Side-chain swaps in an antibody Fv against a Sphingobium hemerythrin domain-containing protein

Target sequence: MDIDELRRQHADVIAIAEQLAEAVADDTQPRSVSALRWRLARLLLAHLAIEDDHFYPAMLARGNAAARATASRFQSEMGTLSAAFTRYMAAWTDPEIAAQWPRFCVETRAILAALGRRVEQENVLLYPLAPPDWHRRSRVLPSRTSA

Starting Fv: VH: DVQLQESGPSLVKPSQTLSLTCSVTGDSISEDQWSWIRKFPGNRLEYMGYVGYDGGTKYNPSLKSRISITRDTSKNQYYLDLNSVTTEDTATYYCANGNLEYWGQGTLVTVSA VL: DIVLTQSPATLSVTPGNSVSLSCRASQSVELDLHWYQQKSHESPRLLIKYASRRVSGIPSRFRGRGRGTRFRLSINSVETEDFGMYFCQQGMSDPKTFGGGTKLEIK

Modelled complex:
């Protein structure tokens, strides 16, 4: 597992989520959001698949007591986000978005808030508990002949 | 803006069920955890439990035989039912979201004969 | 249940002076510790999340620190609007629990 890569994926996903949040801020002015939604879906679902299928199981198997307790709690509280996001995408086709823009905005802000909470809690509470060898050794300077 | 508003009776008789509604505006309840918290006389806060975005619930073990938290996403509301109340259930009841950032204004419920 | 013990129970201060409030957990909560302010007849207001992160709109005179079992909330140069109750809250273990509170009052 590479925690720095997971943090980078969080930053990429949040940048797109912020653009989408801005696009749906005004419930009275419909905007084109298809490109943002597809970019978000591609990055988010891929990231959540890595976490749900690999990162969380590895934390539960190899983490210390604090890491296992935190990973288990997060799975219980947030483990269905991928399924929730998939249902959100399926419910909101382009015709439905055009027909019910205000409701679409409310539901979009809700799923983006759930995403933001998961990212924040993972960055602050869970990723720091990962085994040390899952973090890159950014402090080891290349002082040998490799240069 | 997210707003939460508690509603329900302010007086409940012992042995009855206390039933409260939280109405949420500015956010959809389908994508968060939604909590009930109460504050007793004397400033003690108790987390009662939540309903999650998958409809699953988790309750404080001290209340688990008496508490039910449910939701209706079509009305954007969620509910507290507390069975078999006693005077010890007199408190200000708050609804709040999952990270406890947004709170309702609170409603005082008195349990008295 | 994780027990949170706040001290002191009451803290009297003259506006302009600084104070520090303590919260101790019965077992480690890592950084899953949050601070709330509650004024009379108001609902709780989140001030600090994850031990040290101020919520948007909270003045910089509020500072949180700590990890594990020992946490502090500092208020530099207390203002008259700061008087009220302060609670810590943990989310590490279910059920979520609150401290007993510190009342900050005018001296």
């Amino acid at each position: 597992m590479d925690i720095d890569e997971l943090r980078r994926q969080h930053a990429d996903v949040i940048a797109i989520a912020e653009q989408l949040a801005e696009a749906v801020a005004d419930d009275t002015q419909p905007r084109s959001v298809s490109a943002l939604r597809w970019r978000l879906a591609r990055l988010l679902l891929a990231h959540l698949a890595i976490e749900d299928d690999h990162f969380y199981p590895a934390m539960l198997a190899r983490g210390n007591a604090a890491a296992r307790a935190t990973a288990s709690r997060f799975q219980s509280e947030m483990g269905t986000l991928s399924a929730a996001f998939t249902r959100y995408m399926a419910a909101w086709t382009d015709p439905e978005i055009a027909a019910q823009w205000p409701r679409f905005c409310v539901e979009t802000r809700a799923i983006l808030a759930a995403l933001g909470r998961r990212v924040e809690q993972e960055n602050v509470l869970l990723y720091p508990l990962a085994p040390p060898d899952w973090h890159r050794r950014s402090r080891v300077l290349p002082s040998r002949t490799s240069a | 803006d997210v707003q939460l508003q508690e509603s329900g009776p302010s007086l409940v008789k012992p042995s009855q069920t206390l039933s409260l509604t939280c109405s949420v505006t500015g956010d959809s309840i389908s994508e968060d955890q939604w909590s009930w918290i109460r504050k007793f006389p004397g400033n003690r806060l108790e987390y009662m439990g939540y309903v999650g975005y998958d409809g699953g619930t988790k309750y404080n073990p001290s209340l688990k035989s008496r508490i039910s938290i449910t939701r209706d996403t079509s009305k954007n509301q969620y509910y507290l039912d507390l069975n078999s109340v006693t005077t010890e259930d007199t408190a200000t009841y708050y609804c709040a979201n999952g990270n406890l950032e947004y709170w309702g204004q609170g409603t005082l419920v008195t349990v008295s004969a | 249940d994780i027990v949170l013990t706040q001290s002191p129970a009451t803290l009297s201060v003259t506006p302009g002076n600084s104070v520090s409030l303590s919260c101790r957990a019965s077992q480690s909560v890592e950084l899953d510790l949050h601070w709330y302010q509650q004024k009379s007849h108001e609902s709780p207001r989140l001030l600090i999340k994850y031990a040290s992160r101020r919520v948007s709109g909270i003045p910089s005179r509020f500072r949180g620190r700590g990890r594990g079992t020992r946490f502090r909330l500092s208020i530099n140069s207390v203002e008259t609007e700061d008087f009220g109750m302060y609670f810590c809250q943990q989310g590490m273990s279910d059920p979520k629990t609150f401290g007993g509170g510190t009342k900050l009052e005018i001296k």

The site lies on the target's helices. The antibody's heavy chain (HC) meets a largely nonpolar stretch around M78, L81, A110 and I111, along with the charged E77 and R117. The light chain (LC) covers V124, L125 and L129 and forms salt bridges with R73 and E120. Antibody residues carry HC or LC and are numbered sequentially along each chain; unprefixed residues belong to the target.

All structures and binding effects here are computed predictions, and none is an experimental measurement. Each round makes one swap in the parent, the best design up to that point, and is compared with it.

Round 1. What happens with HC Q33→M, in CDR-H1, where the glutamine rests against E77?

Prediction: Computed binding goes up, and this design becomes the parent. The methionine still lies against E77, while new contacts appear elsewhere: HC Y53 reaches A114, LC Y50 hydrogen-bonds to E120, and LC K96 forms a salt bridge with E77. A flexible nonpolar side chain may suit the carbon stem of E77 while leaving its charged tip free for the lysine.

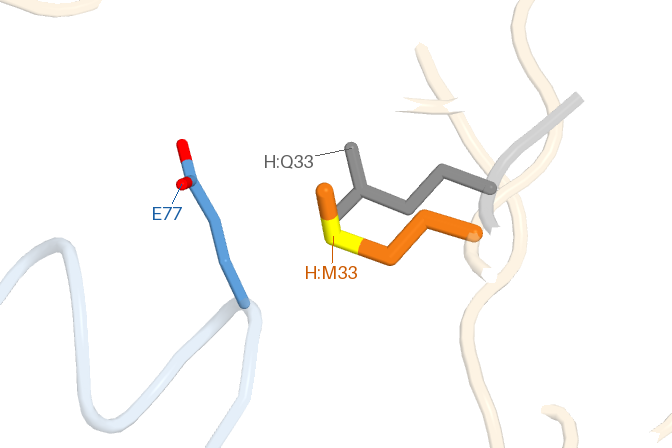
HC Q33→M beside E77, with the old side chain in gray, the new one in orange and the target in blue. Dashes in these pictures mark polar contacts in a single prediction; only those that persist from model to model count as bonds in the text.

Round 2. LC L31, in CDR-L1, only grazes V124 and L125. What does LC L31→S do?

Prediction: Computed binding goes down sharply, so the parent stays. The serine grazes the same residues, but HC Y53 loses A114 and LC Y50 loses its hydrogen bond to E120. The direct contacts hardly explain so large a drop. The leucine's nonpolar bulk may support the surrounding loops in a way a small polar residue cannot.

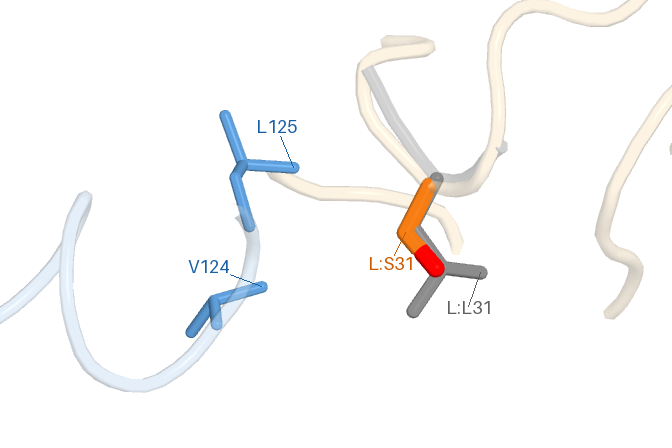
LC L31→S, shown with V124 and L125.

Round 3. HC N97, in CDR-H3, has no lasting contact with the target. How does HC N97→H fare?

Prediction: Computed binding goes up, and the histidine is carried forward. It brushes R117, and nearby HC N99 gains a hydrogen bond to Q121, though HC D32 no longer nestles against R117. The larger ring may settle the loop into a better position, so the benefit could be mostly indirect.

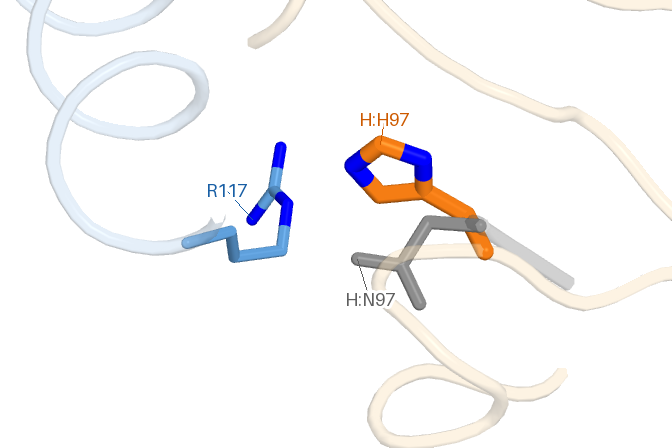
HC N97→H, shown with R117.

Round 4. What follows from LC L31→N, which puts an amide in place of the leucine at the fringe of V124 and L125?

Prediction: There is a large fall in computed binding, and the swap is dropped. The modelled complex is too uncertain for its contacts to be read. Asparagine is close to leucine in size, so together with the serine result this suggests that the position needs nonpolar character or leucine's particular shape.

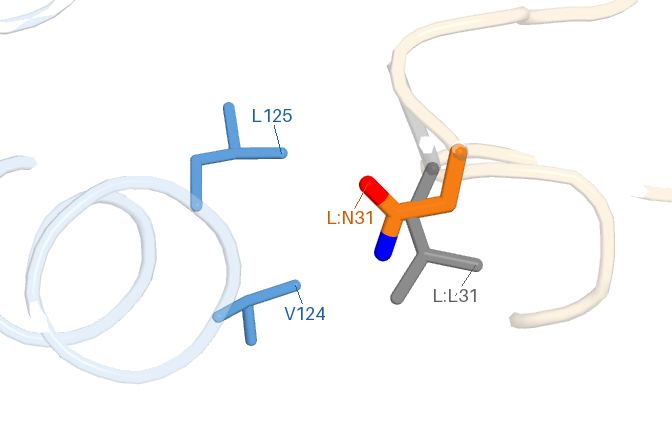
LC L31→N, shown with V124 and L125.

Round 5. HC E31, in CDR-H1, lies against A110. What is the effect of HC E31→F?

Prediction: Computed binding goes up by a large margin, making this the new parent. The phenylalanine spans A84, A110 and I111. Around it, HC D32 gains A114, HC Y53 gains A84, and HC H97 forms a hydrogen bond to R117. Alanines and isoleucine offer a carboxylate nothing to pair with, whereas an aromatic ring can cover them and probably shields them from water.

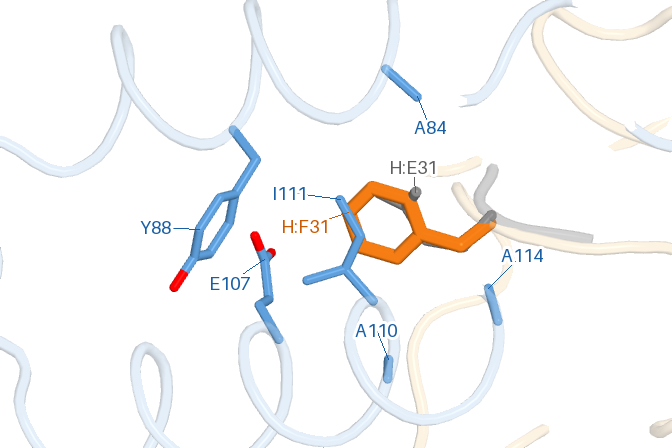
HC E31→F among A84, Y88, E107, A110, I111 and A114.

Round 6. What about LC R53→L, in CDR-L2, where the arginine makes only glancing contact with E120 and V124?

Prediction: Computed binding is about level, and the parent is retained. The leucine just skims E120, and HC D32 regains close contact with R117. This position seems to sit at the rim, where the positive charge contributes little despite the nearby glutamate.

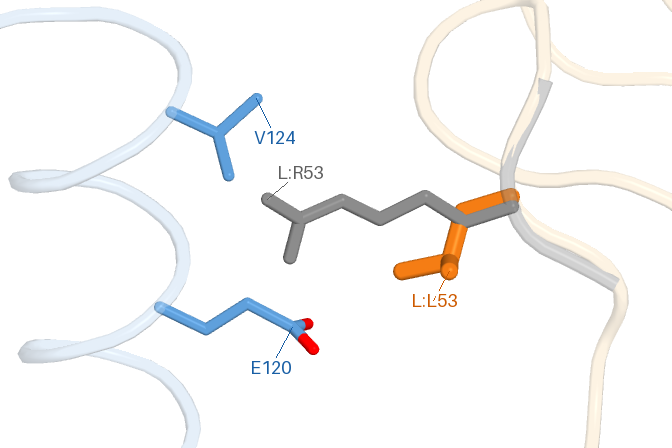
LC R53→L, shown with E120 and V124.

Round 7. HC D54, in CDR-H2, forms a salt bridge with R87. Where does HC D54→H lead?

Prediction: It leaves computed binding essentially unchanged, so the aspartate stays. The histidine gives up the salt bridge and leans on T80. Either the new contact makes up for the old, or the charge pair is worth little, as is common for those exposed to water.

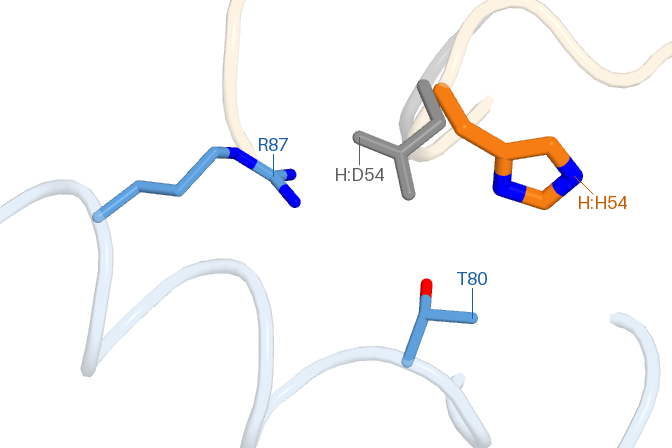
HC D54→H, shown with T80 and R87.

Round 8. LC M92, in CDR-L3, touches A66 and hydrogen-bonds to R73 through its backbone. What comes of LC M92→F?

Prediction: Computed binding holds steady, and the swap is not adopted. The phenylalanine keeps both interactions. A backbone hydrogen bond needs no particular side chain, and either nonpolar group appears adequate beside A66.

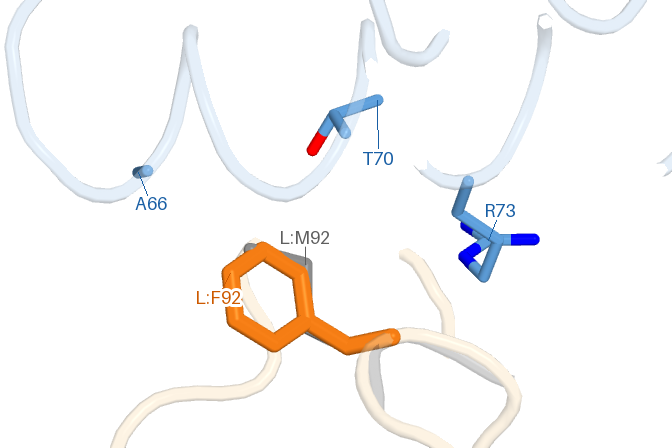
LC M92→F, shown with A66, T70 and R73.

Round 9. How does the design respond to LC Y50→L, in CDR-L2, where the tyrosine hydrogen-bonds to E120 and lies across E120, V124 and L125?

Prediction: There is no clear shift in computed binding, and the parent stands. The leucine covers the same residues without the hydrogen bond. Meanwhile HC N99 closes on R117, LC L31 on V124 and LC R53 on E120. Nonpolar coverage seems to be the main job here, with the neighbours perhaps compensating for the smaller side chain.

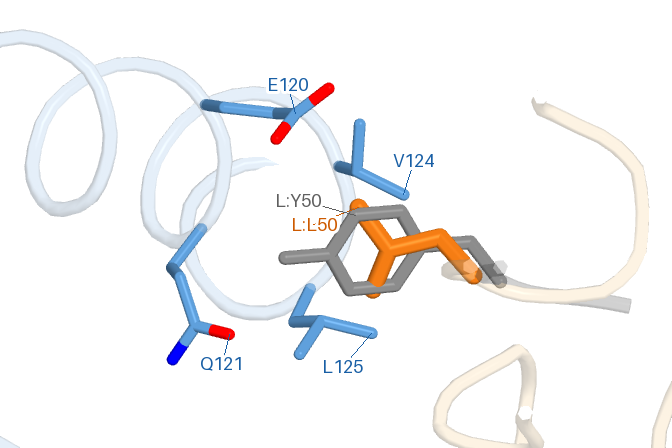
LC Y50→L, shown with E120, Q121, V124 and L125.

Round 10. HC D32, in CDR-H1, sits against A114 and forms a salt bridge with R117. What does one more methylene do in HC D32→E?

Prediction: Computed binding goes down, and the aspartate is kept. The glutamate preserves both contacts, but its neighbours shift. HC F31 and HC Y53 both leave A84, picking up E107 and A114 respectively, and HC H97 loses its hydrogen bond to R117. The charge is the same, so the extra length probably pushes the surrounding side chains out of their better fit.

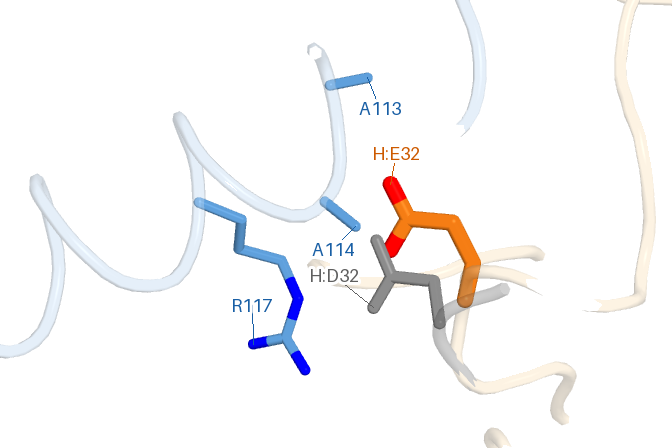
HC D32→E, shown with A113, A114 and R117.

Round 11. What if LC Y50→F removes only the hydroxyl from the tyrosine that bonds to E120 and covers V124 and L125?

Prediction: Computed binding stays about where it was, and so does the parent's sequence. The ring still meets E120, V124 and L125 and now also Q121, with no hydrogen bond. As with leucine, the hydroxyl looks dispensable, which also makes the loss of that bond an unlikely sole cause of the drop in round 2.

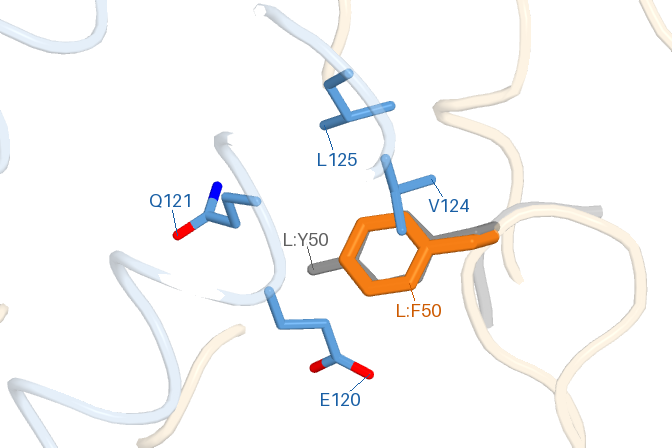
LC Y50→F, shown with E120, Q121, V124 and L125.

Round 12. HC Y53, in CDR-H2, rests on E77, M78, T80, L81 and A84. What results from HC Y53→F?

Prediction: The two designs are about even in computed binding, and the tyrosine remains. The phenylalanine keeps M78, L81 and A84, lets go of E77 and T80, and adds A114. The ring against nonpolar surface appears to matter more than its hydroxyl.

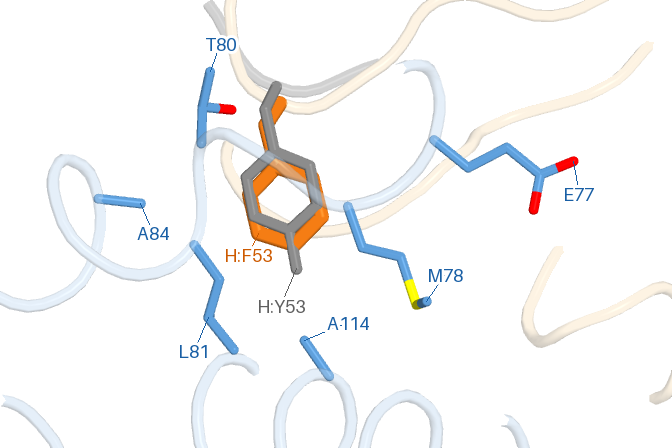
HC Y53→F among E77, M78, T80, L81, A84 and A114.

Round 13. LC G91, in CDR-L3, makes a backbone hydrogen bond to R73. What happens on adding a side chain with LC G91→S?

Prediction: Computed binding is much the same, so the swap is set aside. The backbone bond survives, and LC Y50 comes into contact with Q121. There is apparently room for a small side chain, but no evident reward for it.

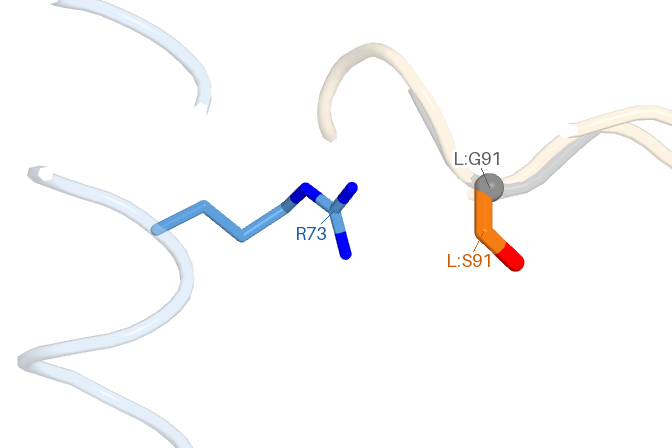
LC G91→S, shown with R73.

Round 14. How does HC F31→L compare with the phenylalanine that spans A84, A110 and I111?

Prediction: With leucine, computed binding goes down, and the parent keeps its ring. The leucine holds A110 and I111 but falls short of A84. HC D32 loses A114, HC Y53 loses A84 and LC Y50 loses its bond to E120, while HC D27 gains A110. Being nonpolar is seemingly not enough here: the ring's reach and breadth probably matter too.

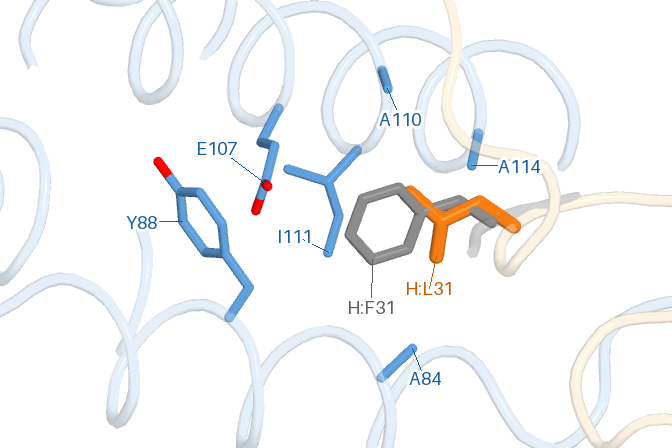
HC F31→L among A84, Y88, E107, A110, I111 and A114.

Round 15. HC L100, in CDR-H3, has no consistent contact with the target. What does HC L100→F bring?

Prediction: No real change in computed binding follows, and the leucine stays. The phenylalanine does not engage the target either, so the added bulk presumably has no target surface to cover.

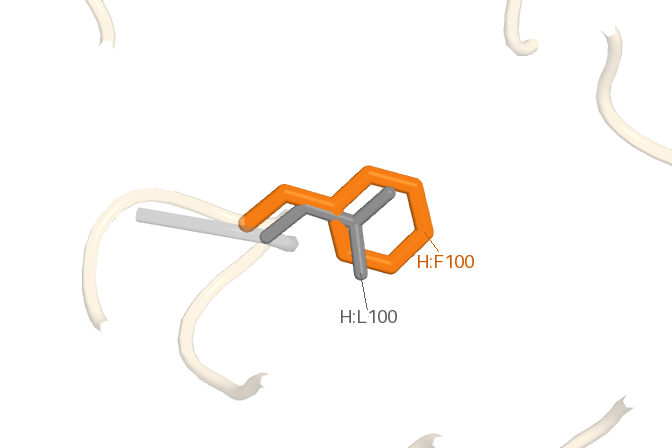
HC L100→F, with no target residue near enough to be drawn.

The best design overall is the one from round 5, carrying HC Q33→M, HC N97→H and HC E31→F. Its computed binding is far above that of the starting Fv, and its interface is modelled with confidence.

Final Fv: VH: DVQLQESGPSLVKPSQTLSLTCSVTGDSISFDMWSWIRKFPGNRLEYMGYVGYDGGTKYNPSLKSRISITRDTSKNQYYLDLNSVTTEDTATYYCAHGNLEYWGQGTLVTVSA VL: DIVLTQSPATLSVTPGNSVSLSCRASQSVELDLHWYQQKSHESPRLLIKYASRRVSGIPSRFRGRGRGTRFRLSINSVETEDFGMYFCQQGMSDPKTFGGGTKLEIK

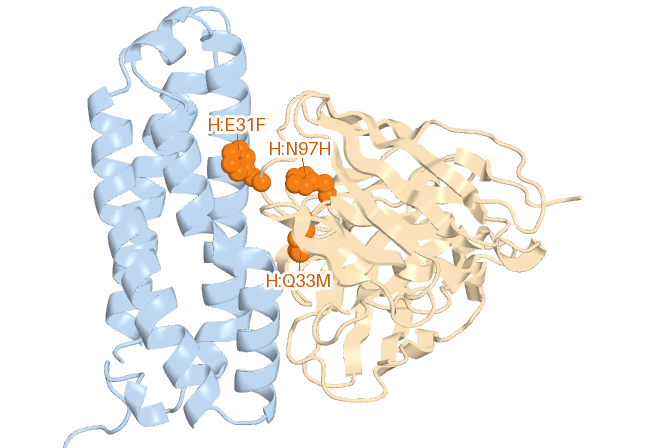
The whole final complex, with the target in pale blue, the antibody in pale orange and the side chains that differ from the start as orange spheres.

What does this target want from a binder? The predictions favor broad nonpolar coverage of its helices, edged by well-fitted polar contacts. At HC 31 they favor an aromatic ring spanning A84, A110 and I111, and at HC 53 either tyrosine or phenylalanine over M78, L81 and A84. Methionine is preferred to glutamine at HC 33, beside E77. Near R117, they favor the short aspartate at HC 32 and histidine at HC 97.

On the light chain, the predictions favor keeping leucine at LC 31, despite its slight direct contact, and accept tyrosine, phenylalanine or leucine at LC 50 over V124 and L125. The backbones of LC 91 and LC 92 hold R73 with each side chain tried. The salt bridges from LC D32 to R73, LC K49 to E120 and LC K96 to E77 are present in the final model, but their worth is untested. The swaps tried at HC 54, HC 100 and LC 53 make little predicted difference.

The choices to avoid, by these predictions, are serine or asparagine at LC 31, glutamate or leucine in place of the ring at HC 31, and a longer acid at HC 32.